# Reshaping a minibinder against a Lysobacter acetyltransferase

Our target is a GCN5-related N-acetyltransferase from Lysobacter.

Target sequence: MAAAPAPLSIRAYQLSDWPRLCDIHDRARLDELQRSAGVAAFRTLARTAHSEGLFDGRLDVAEVDGVVRGFVAFQRGSLNWLYVDPNSYRQGVGRALLRHAVAASGTAISTQALQGNEPAIALYRSEGFVEIERRSGRLAGCDEIAAIGVILELRR

Starting minibinder: RRRRYRFRLYRRRGRNYVRIIDEDDDDDDVDTLYPYERVTIDGRPYLRVYVGNGLYFDYELDR

Every structure and every effect on binding that follows comes from computation, and none from an experiment.

## Step 1: V30S

The V30S variant's predicted grip on the target is no tighter or looser than before. In a binder loop, Val30 rests against the target's Gly77. The smaller, polar serine only grazes that glycine and neighbouring Arg76, while binder Thr32 gains contact with target Gln75. The valine seems dispensable, but the starting design remains our incumbent, the best so far.

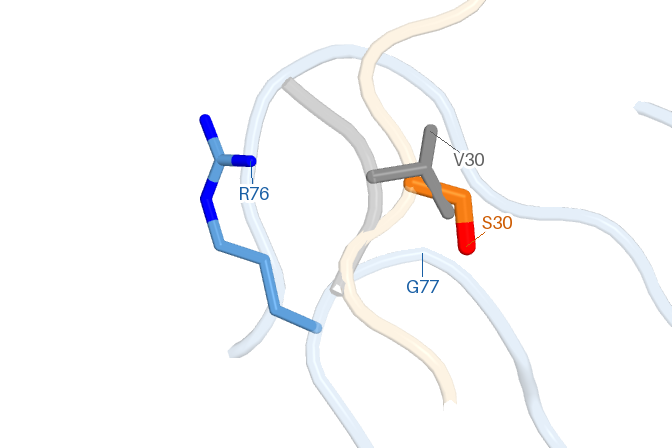
V30S beside target Arg76 and Gly77, with the old side chain gray, the new one orange and the target's residues blue. These views use one predicted model apiece and draw its polar contacts as dashes; the discussion ignores those that don't recur across predictions.

## Step 2: Y50P

The change is Y50P, and the modelled effect is a tighter hold. Tyr50, in the binder's fourth strand, has no consistent partner on the target, whereas proline settles against target Glu52. Elsewhere, binder Asp29 gains a salt bridge to target Arg76, though binder residues 53 to 55 give up some contacts. Proline restricts the backbone and may favor a shape that suits this surface. This variant becomes the incumbent.

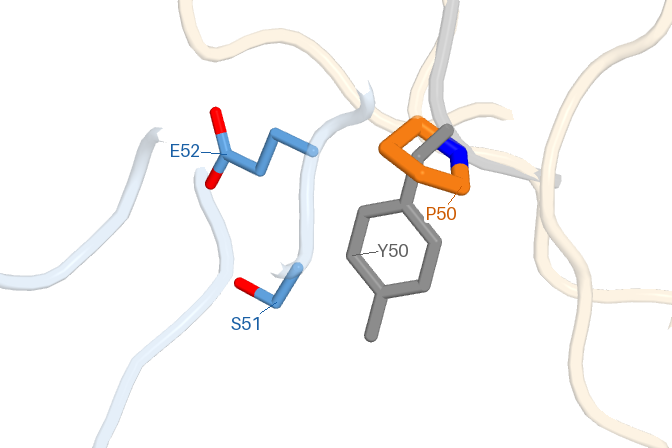
Y50P with target Ser51 and Glu52.

## Step 3: R15N/V30Y

The computed grip of the R15N/V30Y variant loosens. Arg15, in the binder's second strand, forms a salt bridge with target Asp56 and hydrogen bonds to the target backbone at His50 and Ser51. Asparagine, shorter and neutral, keeps none of these. The new tyrosine does reach target Ala108. Losing the arginine is a plausible cause, but we cannot separate the two replacements, and neither is kept.

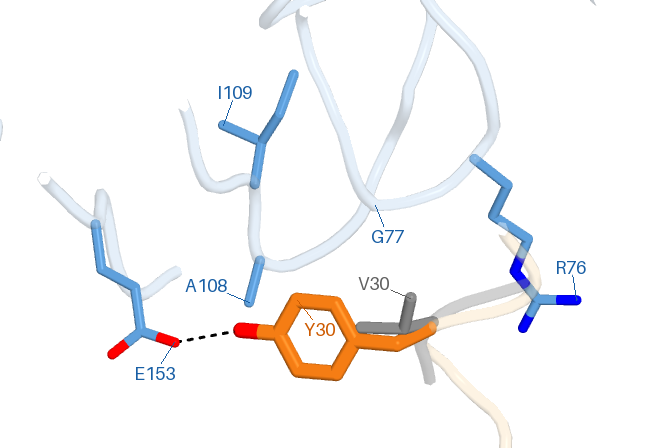
V30Y with target Arg76, Gly77, Ala108, Ile109 and Glu153.

## Step 4: R48K/L55H

Should the binder carry R48K/L55H, its affinity is expected to fall sharply. In the incumbent, Arg48 of the fourth strand lies near another positive charge, target Arg138, and Leu55 of the fifth strand lightly brushes target residues including Gln112, Leu114 and Gly149. Lysine preserves the charge, while histidine puts a polar ring in place of a hydrocarbon. The variant cannot be placed reliably on the target, so we have no new contacts to tell us which replacement matters. The incumbent stays.

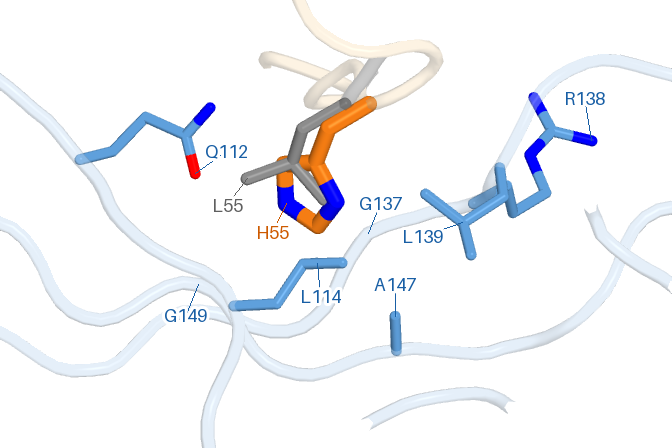
L55H among target residues including Gln112, Leu114, Arg138 and Gly149.

## Step 5: Y5F

With Y5F, the modelled grip is about what it was. Removing the hydroxyl from Tyr5, in the binder's first strand, removes its hydrogen bond to target Glu133, and the remaining ring just skims target Arg135. Meanwhile, binder Tyr59 gains a hydrogen bond to that arginine. The lost bond is perhaps worth little, or offset elsewhere. We keep tyrosine.

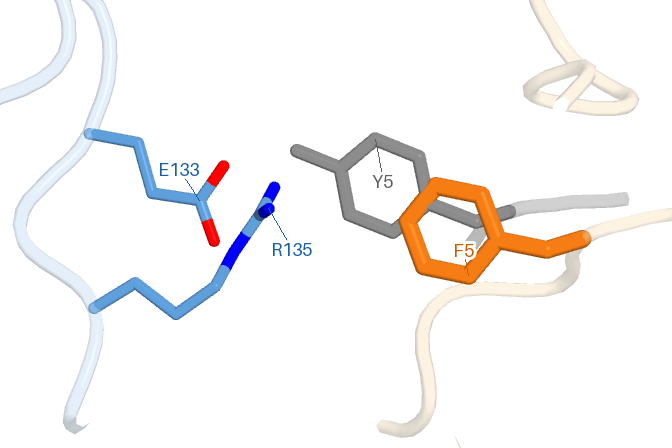
Y5F with target Glu133 and Arg135.

## Step 6: V51N

The replacement is V51N, and the predicted hold is looser. Val51, in the binder's fourth strand, hydrogen bonds through its backbone to target Asn80 and Gln112, and lays its side chain against that glutamine. Asparagine preserves the bonds but loses the side-chain fit. Nearby, binder Asn53 exchanges backbone links at target Asn80 and Leu82 for contact with Tyr83. The disturbance appears to spread into the adjoining loop, and valine stays.

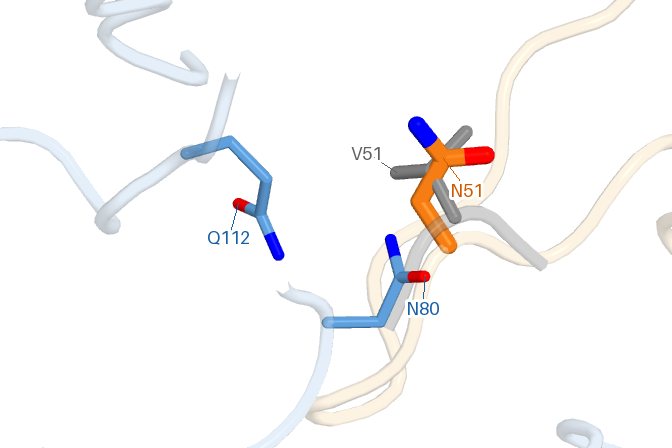
V51N with target Asn80 and Gln112.

## Step 7: V51L

The V51L variant's grip loosens in the prediction. Leucine also retains the backbone bonds and loses the close fit against target Gln112, while binder Asn53 loses bonds to the target backbone at Asn80, Leu82 and Gln112. So being hydrophobic is apparently not enough. Both replacements suggest that valine's compact shape, branched right next to the backbone, matters here. The incumbent is unchanged.

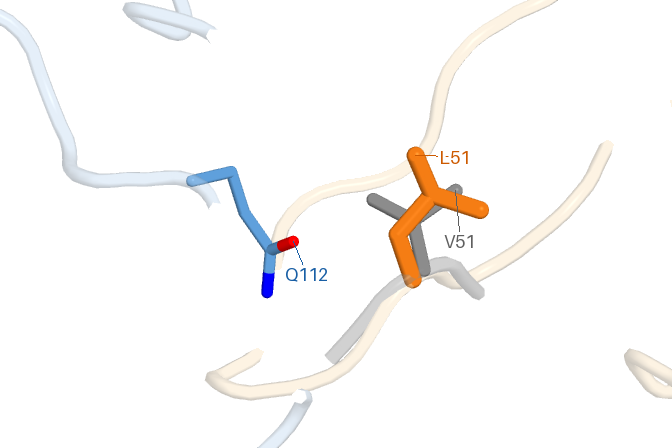
V51L beside target Gln112.

## Step 8: N53Q

Should the binder carry N53Q, its computed affinity holds about steady. From its loop, binder Asn53 hydrogen bonds to the target backbone at Asn80, Leu82 and Gln112. Glutamine, one carbon longer, gives these up and leans on target Tyr83, retaining a backbone bond to target Arg29. The new contact may compensate, which cautions us against blaming the last two outcomes solely on the asparagine's lost bonds. We retain Asn53.

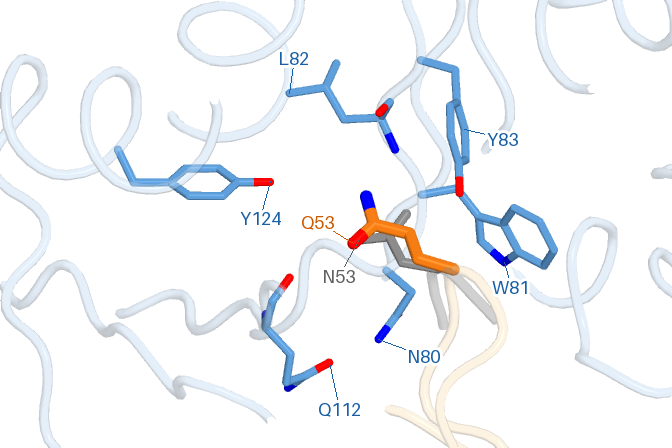
N53Q among target residues including Asn80, Leu82, Tyr83 and Gln112.

## Step 9: L55Y

The L55Y variant's predicted grip is far looser than before. Binder Leu55 makes only glancing contact with the target around Leu114, Ala147 and Gly149, yet with tyrosine there, no dependable bound arrangement emerges. A long, rigid ring with a hydroxyl may simply not fit, though we have no new contacts to confirm it. Notice that light contact need not mean spare room. Leucine stays.

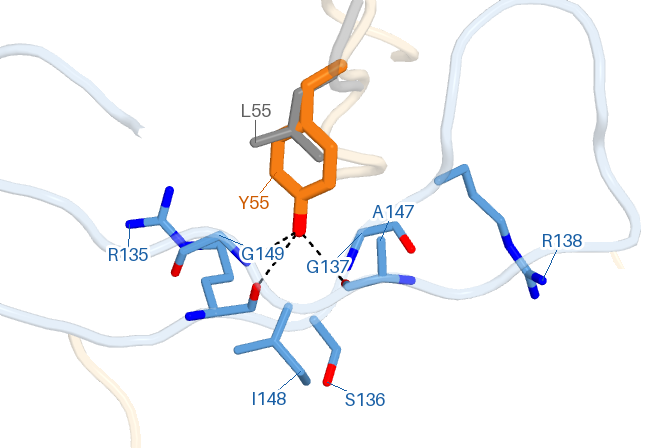
L55Y with target Arg135 through Arg138 and Ala147 through Gly149.

## Step 10: T32L

Now the change is T32L, and its computed effect is a looser hold. Binder loop residue Thr32 nestles against target Gln75 and Ser78, hydrogen bonding to that serine and to the backbone of target Arg76. Leucine touches target Gln75, Gly77 and Ser78 but has no hydroxyl to make those bonds. Either the added bulk or the lost polarity could be responsible. The replacement is dropped.

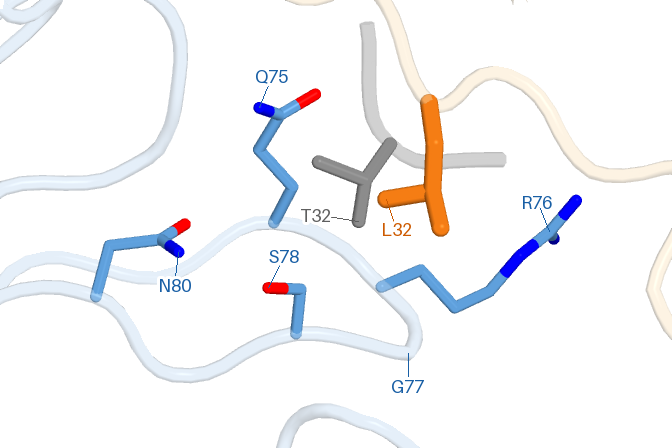
T32L with target Gln75 through Ser78 and Asn80.

## Step 11: G52P

The modelled grip of the G52P variant loosens greatly. Gly52 ends the binder's fourth strand, just within reach of target Asn80, Trp81 and Gln112. With proline, the binder has no trustworthy placement to inspect. Glycine permits backbone angles that proline forbids, so we can reasonably suspect that the turn into the next loop is distorted. We keep glycine.

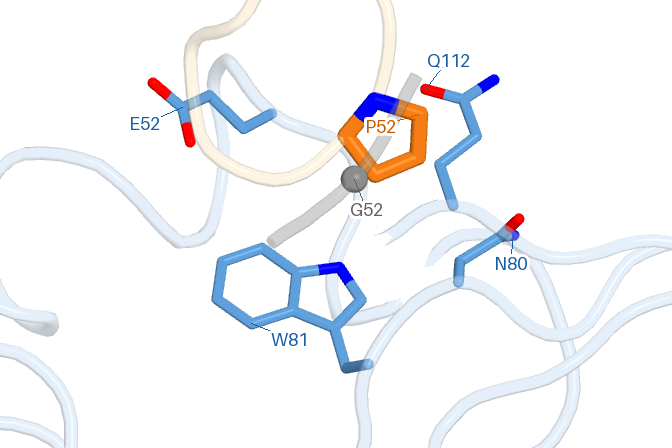
G52P with target Glu52, Asn80, Trp81 and Gln112.

## Step 12: T32V

Give the binder T32V, and its affinity is expected to stay about level. Valine is close to threonine in size and shape. Like leucine, it meets target Gln75, Gly77 and Ser78 without threonine's hydrogen bonds, although here binder Tyr34 picks up a bond to target Ser78. That makes bulk the likelier problem with leucine, and suggests the hydroxyl is replaceable. The incumbent stands.

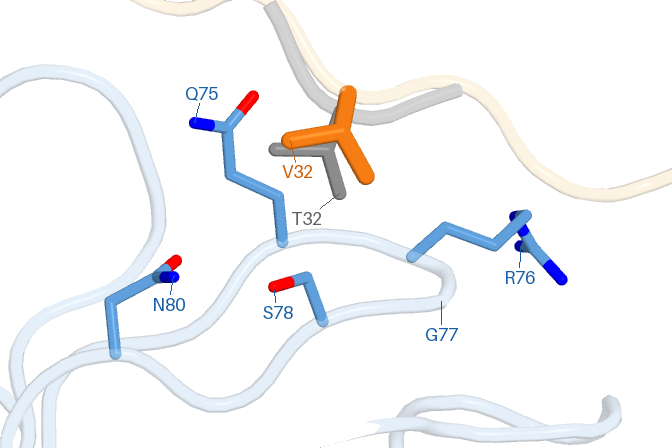
T32V with target Gln75 through Ser78 and Asn80.

## Step 13: V30S/Y56L

The V30S/Y56L variant's predicted grip is tighter than the incumbent's. Binder Ser30 now hydrogen bonds to the backbone of target Arg76 and sits against Gly77. In the binder's fifth strand, Leu56 gives up tyrosine's contacts with target Glu52, preserves those with Arg138 and Ala140, and adds Leu139 and Asp143. Next door, binder Leu55 closes in on target Ala113, Leu114 and Gly149.

It is tempting to credit Y56L, since V30S alone makes little difference in step 1. But that design lacks Pro50, and its serine lacks this hydrogen bond, so the credit stays with the pair. Both replacements enter the incumbent.

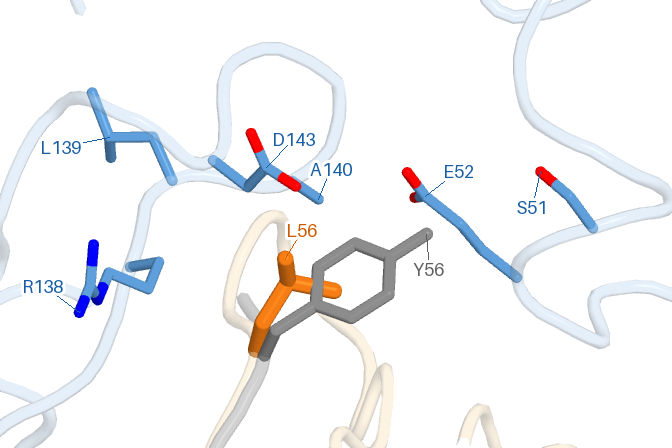
Y56L among target residues including Glu52, Arg138, Leu139, Ala140 and Asp143.

## Step 14: D29N/L55S

The change is D29N/L55S, and the modelled hold is much looser. Binder loop residue Asp29 has a salt bridge to target Arg76 and a hydrogen bond to Thr107, and neutral asparagine keeps neither. Binder Ser55 leaves leucine's seat among target Gln112, Ala113, Leu114 and Gly149 and bonds to target Arg29, with the whole binder sitting differently. Lost hydrophobic contact is a plausible cause, though either replacement could contribute. Neither goes forward.

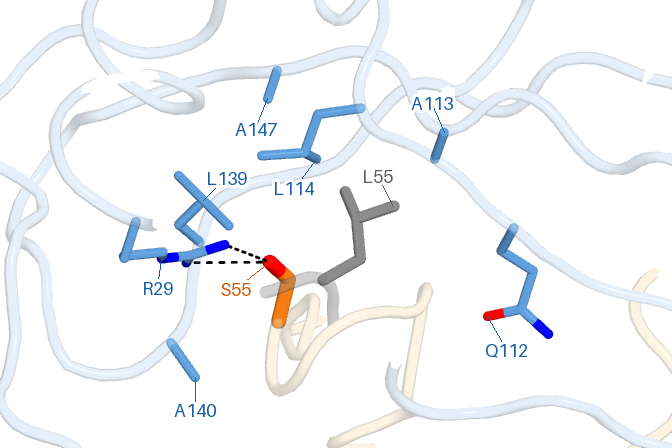
L55S among target residues including Arg29, Gln112, Ala113 and Leu114.

## Step 15: L55F

The L55F variant's computed grip loosens dramatically. Phenylalanine loses leucine's contact with target Gln112 and Ala113, retains Leu114, and spreads across target residues 137 to 139 and 147 to 149. Along the strand, however, binder Leu56 parts from target Asp143, binder Phe57 from target Gly149, and binder Asp58 loses its backbone bond to target Arg135. The ring seems to win its broad contact at its neighbours' expense. Leucine is retained.

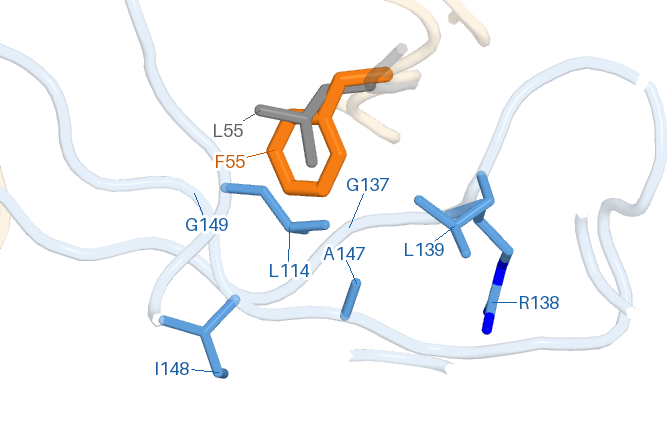
L55F with target Leu114, Gly137 through Leu139 and Ala147 through Gly149.

## Step 16: T32A

Should the binder carry T32A, its affinity is predicted to rise. Alanine stays against target Gln75 but lets go of Ser78, which takes a hydrogen bond from binder Tyr34 instead. Farther away, binder Arg3 gains a bond to the backbone of target Ile132, and binder Asp29 loses its salt bridge to target Arg76. Valine also recruits Tyr34 without a benefit, so smaller size is the more consistent explanation across leucine, valine and alanine, though alanine is tested on a later incumbent. We keep T32A.

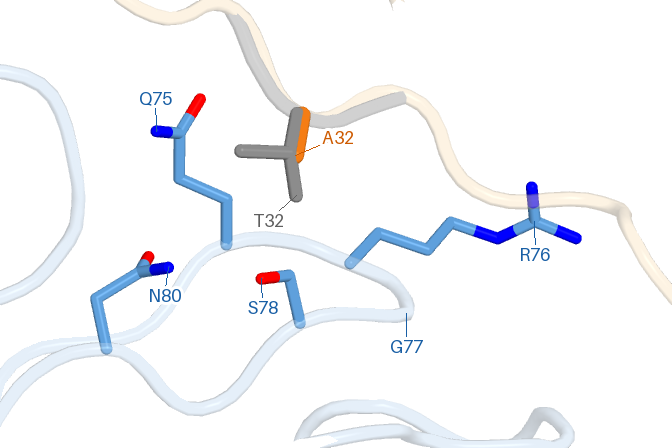
T32A with target Gln75 through Ser78 and Asn80.

## The design with V30S/T32A/Y50P/Y56L

The best design overall carries V30S/T32A/Y50P/Y56L. It is predicted to bind far better than the starting design, and its interface is modelled with confidence.

Final sequence: RRRRYRFRLYRRRGRNYVRIIDEDDDDDDSDALYPYERVTIDGRPYLRVPVGNGLLFDYELDR

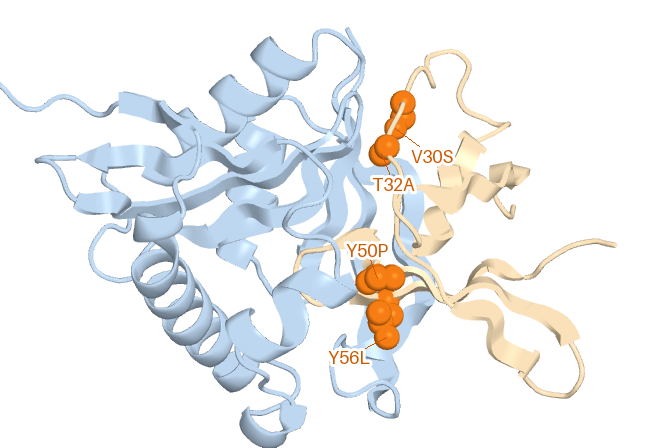
The whole final complex, with the target pale blue, the binder pale orange and the side chains that differ from the start as orange spheres.

## What this target wants from a binder

The predictions are most sensitive to the binder's fourth and fifth strands and the turn between them, where backbone hydrogen bonds reach target Asn80, Gln112, Arg138 and Ala140. They favor proline at binder position 50, compact valine at 51 and glycine at 52, while 53 accepts asparagine or glutamine. At 55 they strongly favor leucine, a medium-sized aliphatic side chain facing target Ala113, Leu114 and Gly149.

Leucine at binder position 56 is favored together with serine at 30. In that serine's loop, which runs along target Gln75 to Ser78, the predictions prefer a small side chain at binder position 32. They also support keeping the long, positive binder Arg15 near target His50 and Asp56, although that evidence comes from a paired replacement.

What the predictions disfavor in the binder is an aromatic ring at 55, proline at 52, asparagine or leucine at 51, and bulk at 32. Polar residues at 55 are suspect too, though histidine and serine appear only alongside other replacements. Against this target, the favored side chain seems to be one that fits its own site while leaving its neighbours in place.